The target is a DUF1048 domain-containing protein from Paenibacillus.

Target sequence: MTLRDIFEGKKKWRAHVARVKALPREYQTVYAEIQKYLFKAGPAEVTEGNDLLAGILDLFEEGAGMGKGVLEVTGRDVAAFCDDLIKESSL

Starting nanobody, numbered sequentially along the chain: EVQLVESGGGLVQTGDSLRLSCAASGSISFIFAFAWFRQAPGKQRELVARVLLPSLTRYADFAKVRFTISRDTAKQTVYLQMSSLRPEDTAVYYCAVRGRSTTYWGQGTQVTVSS

Predicted structure:
């Protein structure tokens, strides 16, 4: 599953990719790791995975805008952050 | 510790609107999710709406059309805009906030909808 498959339409996909590339480098690195993690361990349903990635991008933009480091946003255990999100999204 | 203060409840008539507010204060570096729950007399507490991360909303079926959850990250405040209220919406409404592993609950605010 690619970012393109997650977002409908070519325009939405290009906008999403541009937003990721505009993040500070440390955020981009962690975003890529989250994407890989959610592909392996995340929701089986495509729409839930798409929603989580979109929400994480919004969160990262907020954190970066506040001048926070990426691990201040996710915590040091990024896998635990993802596990918590997966759990909350199924509620 | 995080403390939550709900406000905006009250007595209204069928068809009216109300906006509930929940302000979070205290030592929390990041609010992971906000939620509104409600509990009517003799019933179990039930989810009304939740916002996960800044933007991922989810609603109970009864709330999908009539209620809107929103948050103001700068103020650490979550809102529940309720419209077209019905007597069956009468309940104590609770705010809940999730940090990393801890869920914090407010004291509740009473919403009473008369016929």
């Amino acid at each position: 599953m690619t970012l393109r498959d997650i977002f409908e339409g070519k325009k939405k996909w290009r906008a999403h990719v541009a937003r990721v590339k505009a993040l500070p480098r440390e955020y981009q690195t962690v975003y890529a790791e989250i994407q890989k993690y959610l592909f392996k361990a995340g929701p089986a349903e495509v729409t839930e995975g798409n929603d989580l990635l979109a929400g994480i991008l919004d969160l990262f933009e907020e954190g970066a805008g506040m001048g926070k480091g990426v691990l201040e946003v996710t915590g040091r255990d990024v896998a635990a952050f993802c596990d918590d999100l997966i759990k909350e999204s199924s509620l | 510790e995080v403390q939550l203060v709900e406000s905006g409840g009250g007595l209204v008539q069928t068809g009216d609107s109300l906006r509930l507010s929940c302000a979070a204060s205290g030592s929390i570096s990041f609010i992971f999710a906000f939620a509104w729950f409600r509990q009517a007399p003799g019933k179990q507490r039930e989810l009304v709406a939740r916002v996960l991360l800044p933007s991922l909303t989810r609603y109970a079926d009864f709330a999908k059309v009539r209620f809107t959850i929103s948050r103001d990250t700068a103020k650490q405040t979550v809102y529940l805009q309720m419209s077209s209220l019905r007597p069956e919406d009468t309940a104590v409404y609770y705010c809940a906030v999730r940090g990393r592993s801890t869920t914090y609950w407010g004291q509740g605010t009473q919403v009473t909808v008369s016929s």

All structures here are computed, so every effect on binding is a prediction rather than a measurement.

## Round 1: CDR1 and CDR3

With p.Ser29Gly/p.Arg98Thr/p.Arg100Asn, predicted binding is essentially unchanged from the starting design, which remains the reference, the best design so far. Binder Arg98 gives up a salt bridge to target Glu88, and Arg100 a hydrogen bond to the target's Thr74 backbone, while position 29 has no lasting contact either way. Binder Arg50 now pairs with Glu88, which may offset the losses.

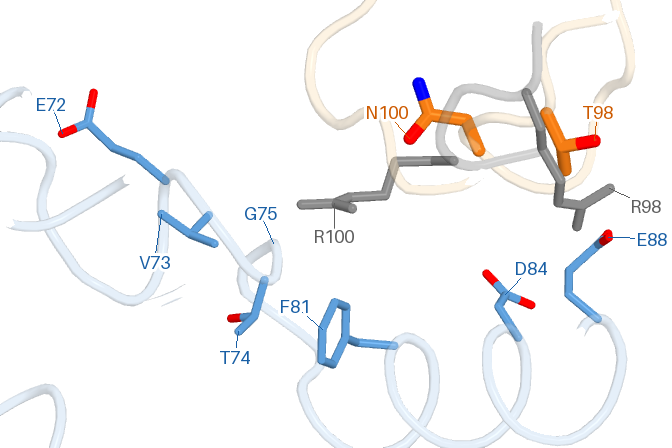
p.Arg100Asn and p.Arg98Thr near target Thr74, Asp84 and Glu88, with old side chains gray, new ones orange and target residues blue. Dashes in these pictures mark polar contacts in a single prediction; the description keeps to bonds found in a majority of the models.

## Round 2: Position 98

The p.Arg98Tyr variant is predicted to bind worse and is set aside. Tyrosine cannot reproduce the arginine's salt bridge to target Glu88, but neither can the threonine tolerated in round 1. The ring's bulk may be the problem, though the modeled complex is too uncertain to show it.

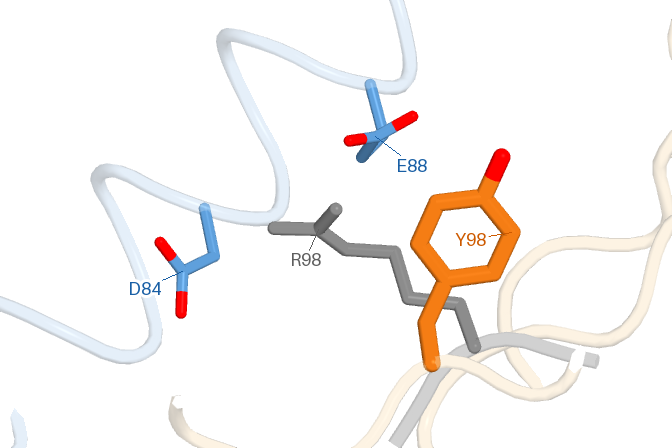
p.Arg98Tyr beside target Asp84 and Glu88.

## Round 3: Position 29

On its own, p.Ser29Gly leaves predicted binding about the same, and the reference stands. Neither serine nor glycine holds a contact with the target, so this side chain appears dispensable.

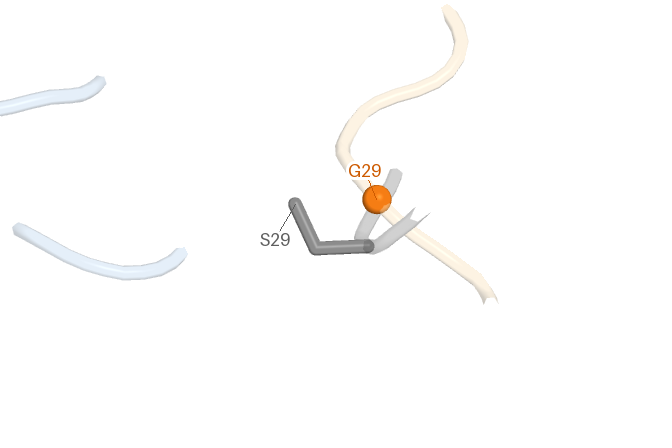
p.Ser29Gly, with no target residue near enough to draw.

## Round 4: All three loops

Predicted binding is roughly unchanged by p.Phe30Asp/p.Pro54Leu/p.Ser101Arg, which is not carried forward. Aspartate loses the hydrophobic contacts of binder Phe30 with target Leu59 and Val73. Leucine at 54 lies against target Asp58, Leu59 and Glu62, as proline does, and position 101 stays unengaged. Either the ring at 30 matters little at this stage or another replacement compensates.

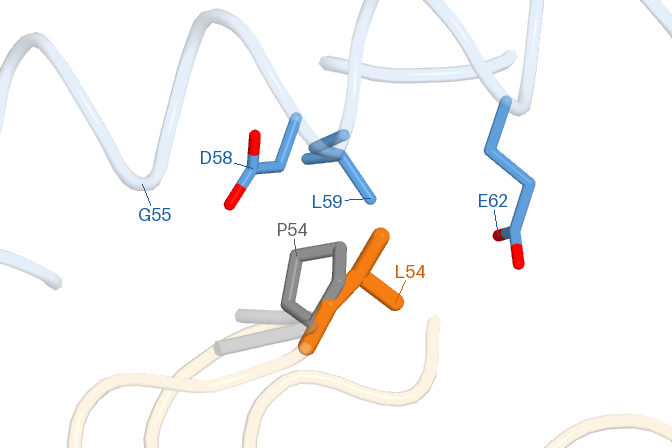
p.Pro54Leu against target Asp58, Leu59 and Glu62.

## Round 5: Position 52

The replacement p.Leu52Ser sharply reduces predicted binding and is discarded. In the reference, binder Leu52 nestles among target Leu85, Glu88 and Ser89; with serine, the nanobody cannot be placed reliably. A small polar side chain probably leaves this helical surface uncovered. Because the replacement comes alone, it singles out Leu52 as a likely hydrophobic anchor.

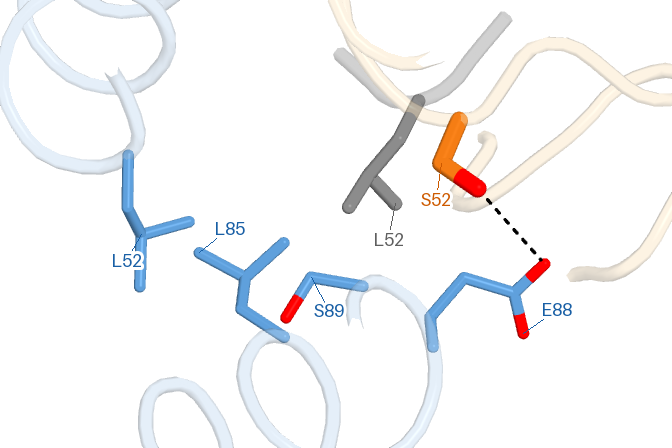
Binder p.Leu52Ser among target Leu52, Leu85, Glu88 and Ser89.

## Round 6: Along CDR1

The p.Ser29Gly/p.Phe32Val/p.Ala33Leu variant is predicted to bind better and becomes the reference. Binder Phe32 spans target Phe81, Asp84, Leu85 and Glu88, whereas the smaller valine keeps only Leu85. Leucine at 33 reaches Glu88, which alanine does not, and Gly29 grazes target Glu72. Moving bulk from 32 to 33 may fit the helix more comfortably, although neither replacement is tested alone.

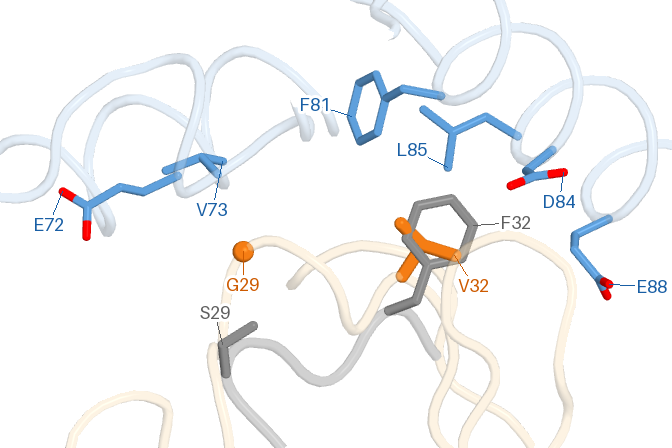
p.Phe32Val and p.Ser29Gly with target Glu72, Phe81, Leu85 and Glu88.

## Round 7: CDR2 and CDR3

For p.Arg50Tyr/p.Ser55Pro/p.Leu56Ala/p.Arg100Tyr, predicted binding is greatly reduced, so the reference is kept. In the reference, binder Arg50 rests on target Leu91, Ser55 hydrogen-bonds to target Asp58, Leu56 meets target Asp51, and Arg100 skims target Thr74, Asp77 and Asp84. The variant yields no trustworthy arrangement to compare. Proline removes a hydroxyl and constrains the loop, and losing two arginines may be costly against an acidic surface, but these effects cannot be separated.

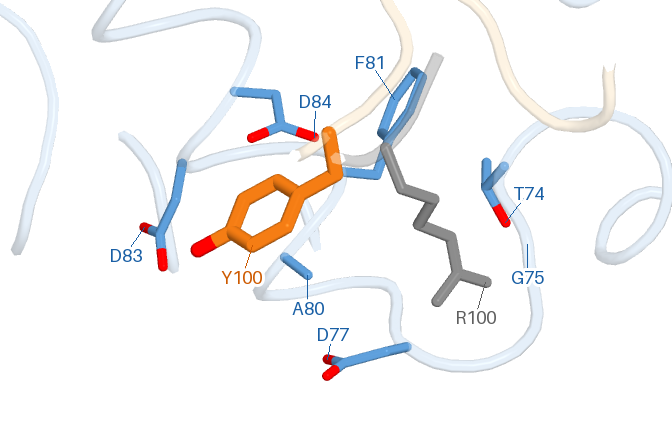
p.Arg100Tyr, laid onto the reference pose, near target Thr74, Asp77 and Asp84.

## Round 8: Positions 30, 33 and 54

Carrying p.Phe30Lys/p.Leu33Ala/p.Pro54Arg, the nanobody is predicted to bind worse, and the set is dropped. Lysine at 30 engages target Glu72 and Val73 more closely than phenylalanine does, hydrogen-bonding to the Glu72 backbone. However, alanine at 33 hardly reaches target Glu88, and arginine at 54 keeps target Asp58 while losing Leu59 and Glu62. Binder Leu53 also leaves Leu59. The lost nonpolar contact plausibly outweighs the new hydrogen bond.

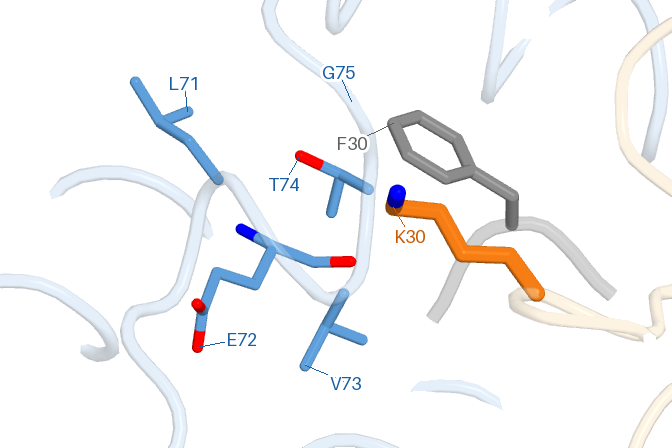
p.Phe30Lys beside target Glu72 and Val73.

## Round 9: Position 28

With p.Ile28Asp, predicted binding is greatly improved, giving a new reference. Isoleucine has no stable partner, but aspartate sits against Gly75 in a target loop and forms both a salt bridge with target Arg76 and a hydrogen bond to its backbone. A short acidic side chain suits this basic spot on a largely acidic surface.

Binder Phe30 also gains a backbone-to-backbone hydrogen bond with target Val73, and binder Arg98 now touches target Lys87. This single replacement appears to fasten CDR1 to the target loop.

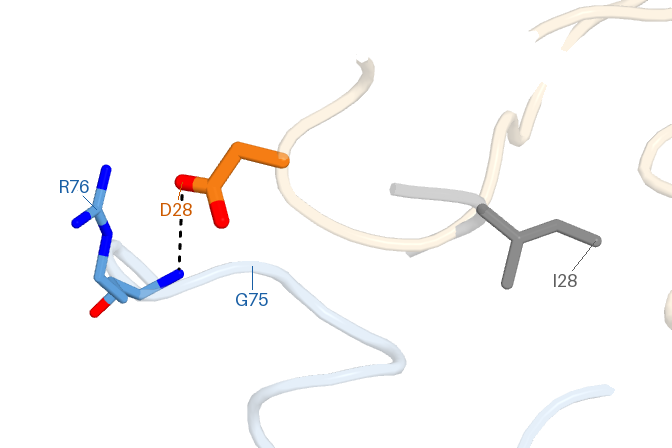
p.Ile28Asp at target Gly75 and Arg76, with the old binder laid onto the new pose.

## Round 10: Positions 32, 52, 53 and 100

The combination p.Val32Leu/p.Leu52Asp/p.Leu53Phe/p.Arg100Lys is predicted to bind far worse and is not kept. Aspartate at 52 loses the leucine's contacts, phenylalanine at 53 misses target Leu59, and leucine at 32 trades target Phe81 and Leu85 for Asp84. Lysine at 100 preserves a salt bridge to Asp84 but leaves target Ala80.

The nanobody shifts, bringing its Leu33 and Phe37 onto target Leu91 and detaching its Asp28 from the target loop. Given round 5, the loss of binder Leu52 is a likely contributor.

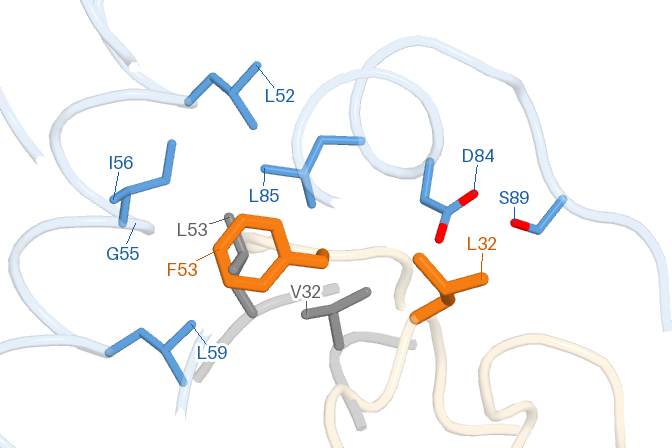
p.Leu53Phe and p.Val32Leu with target Ile56, Leu59, Asp84 and Leu85.

## Round 11: Positions 29, 53 and 98

Predicted binding is reduced with p.Gly29Arg/p.Leu53Ile/p.Arg98Gly, leaving the reference in place. Where glycine only brushes the target loop, arginine at 29 contacts target Thr74 and Phe81 and pairs with Asp84, but binder Asp28 loses its hold on target Gly75 and Arg76. Isoleucine at 53 exchanges target Ile56 and Leu59 for target Leu52. Glycine at 98 surrenders the salt bridge with target Glu88 to binder Arg50. The new charge pairs apparently do not repay the contacts lost.

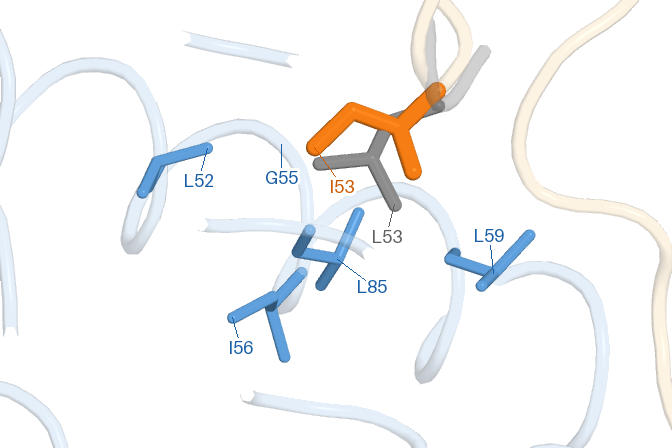
p.Leu53Ile among target Leu52, Ile56, Leu59 and Leu85.

## Round 12: CDR1 and CDR2

Introducing p.Asp28Gln/p.Gly29Arg/p.Leu52His/p.Leu53Glu strongly reduces predicted binding, and the reference stays. No dependable binding geometry emerges, so any explanation rests on the old contacts. Glutamine lacks the charge that pairs with target Arg76, while histidine and glutamate put polar groups where the binder's leucines cover target Ile56, Leu59 and Leu85. Both attachment points probably suffer.

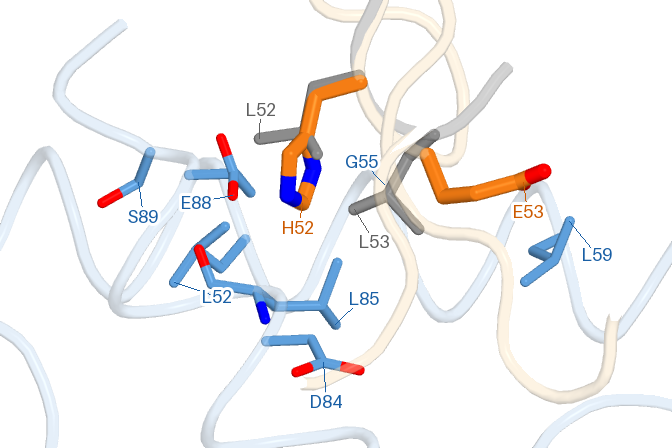
p.Leu52His and p.Leu53Glu, laid onto the reference pose, near target Leu59, Leu85 and Glu88.

## Round 13: Position 33

After p.Leu33Ile, predicted binding is effectively unchanged, so leucine is retained. Isoleucine keeps the contact with target Glu88 and adds Asp84. Binder Arg50 settles against Glu88 in a salt bridge, while binder Arg98 loses close packing with target Lys87 and Glu88. Contacts seem to be redistributed with no net benefit.

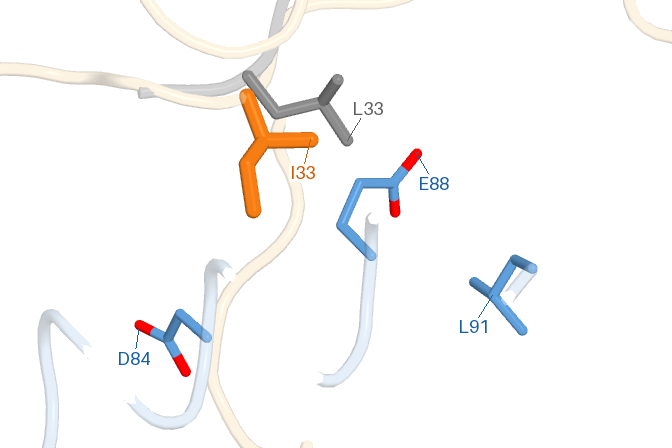
p.Leu33Ile with target Asp84, Glu88 and Leu91.

## Round 14: Positions 33, 54, 98 and 100

With p.Leu33Phe/p.Pro54Leu/p.Arg98Thr/p.Arg100Asn, the nanobody is predicted to bind better, and this becomes the reference. Phenylalanine at 33 extends beyond target Glu88 to Leu91, and leucine at 54 keeps proline's partners. Threonine at 98 swaps the Glu88 salt bridge for a hydrogen bond, touches target Asp84 and removes a positive charge from beside target Lys87. Asparagine at 100 binds Asp84 through a backbone hydrogen bond in place of a salt bridge.

Binder Ser101 also bonds to Asp84, binder Leu47 meets Leu91, and binder Arg50 bonds to the target's Ser89 backbone. Fuller coverage of the target's C-terminal end and less repulsion may both help, but no single replacement can take the credit.

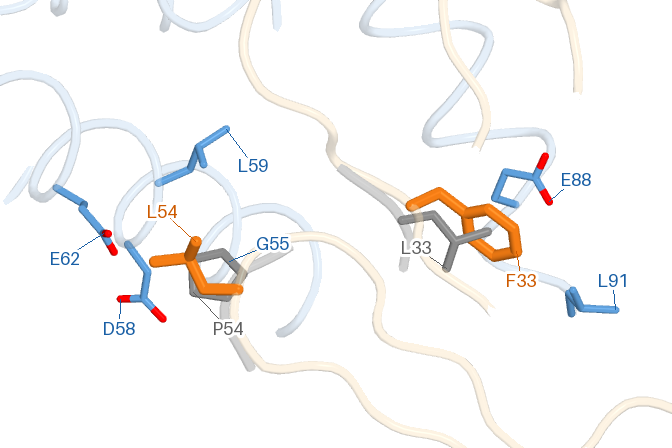
p.Pro54Leu and p.Leu33Phe with target Asp58, Leu59, Glu62, Glu88 and Leu91.

## Round 15: Positions 30, 52, 53 and 55

The p.Phe30Trp/p.Leu52Glu/p.Leu53Glu/p.Ser55Phe variant is predicted to bind much worse and is discarded. Its position on the target is unresolved. In the reference, binder Phe30 fits against target Leu59, Gly63, Met66, Lys68 and Val73, where tryptophan may be too large, and Ser55 has no persistent partner. Glutamates at 52 and 53 would place negative charge on a hydrophobic patch bordered by acidic residues, a likely penalty.

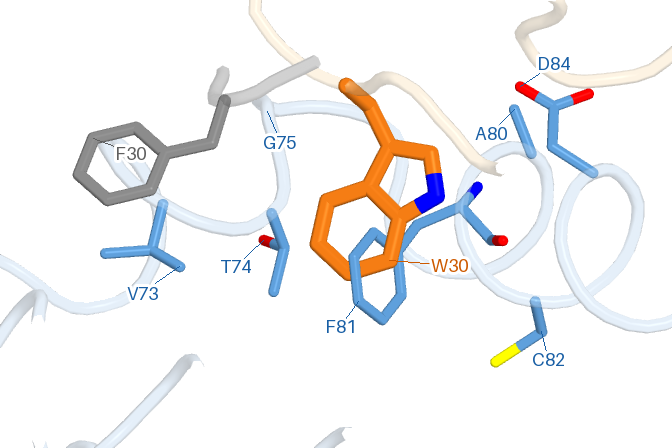
p.Phe30Trp, laid onto the reference pose, near target Val73, Thr74 and Phe81.

## Round 16: Positions 56, 98 and 101

Predicted binding is reduced by p.Leu56Ile/p.Thr98Gly/p.Ser101Arg, and the reference holds. Arginine at 101 keeps the backbone bond to target Asp84 and adds salt bridges to target Asp77 and Asp83. However, glycine at 98 loses target Asp84 and Glu88, and isoleucine at 56 only grazes target Asp51. CDR1 contacts also rearrange, with binder Asp28 losing target Gly75 and its hydrogen bond to the Arg76 backbone. As in round 11, added salt bridges seem unable to cover the losses.

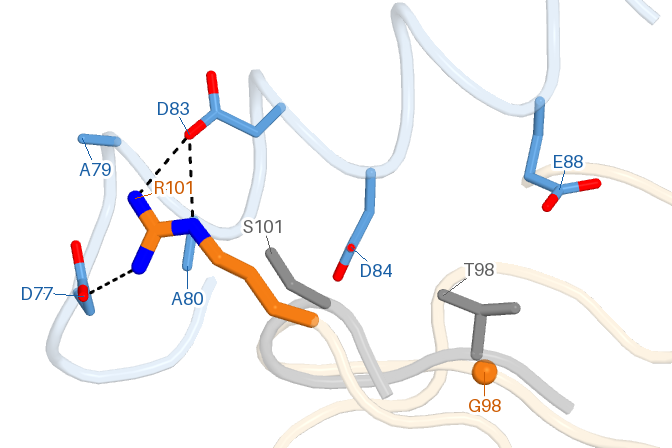
p.Ser101Arg and p.Thr98Gly with target Asp77, Asp83, Asp84 and Glu88.

## The resulting design

The best design overall comes from round 14 and is predicted to bind far better than the start, with a confidently modeled interface. It combines rounds 6, 9 and 14 as p.Ile28Asp/p.Ser29Gly/p.Phe32Val/p.Ala33Phe/p.Pro54Leu/p.Arg98Thr/p.Arg100Asn.

Final sequence: EVQLVESGGGLVQTGDSLRLSCAASGSDGFIVFFAWFRQAPGKQRELVARVLLLSLTRYADFAKVRFTISRDTAKQTVYLQMSSLRPEDTAVYYCAVTGNSTTYWGQGTQVTVSS

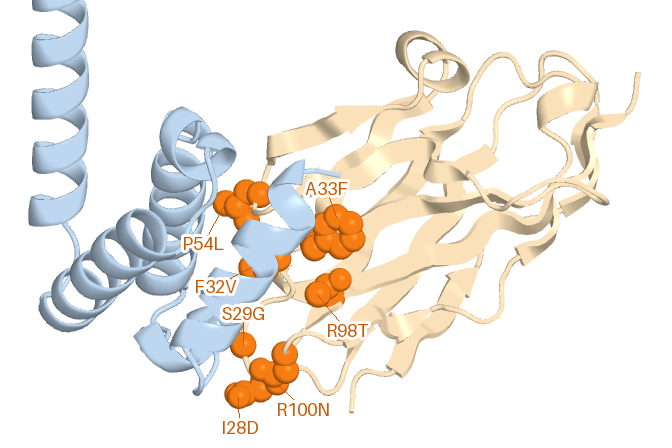
The whole final complex, with the target pale blue, the binder pale orange and side chains that differ from the start as orange spheres.

## What this target wants

The predictions favor a hydrophobic center, with binder Leu52 and Leu53 covering target Ile56, Leu59 and Leu85, and an aspartate at 28 to pair with target Arg76. Single replacements support positions 28 and 52 most directly.

Around these, the favored design has Phe30 against target Leu59 and Val73, a compact valine at 32, and a large hydrophobic residue at 33 reaching target Glu88 and Leu91. Proline or leucine serves at 54. Small polar residues at 98, 100 and 101 hydrogen-bond to target Asp84 and Glu88, while binder Arg50 and Arg58 hold the target's C-terminal backbone.

The predictions argue against polar or charged residues at 52 and tyrosine at 98. Evidence from combined replacements also disfavors changing Leu53 or placing glycine at 98. Although the target surface is acidic, extra arginines bring no predicted gain in the combinations tried, and every variant seen to loosen the binder's Asp28 from the target loop is predicted to bind worse.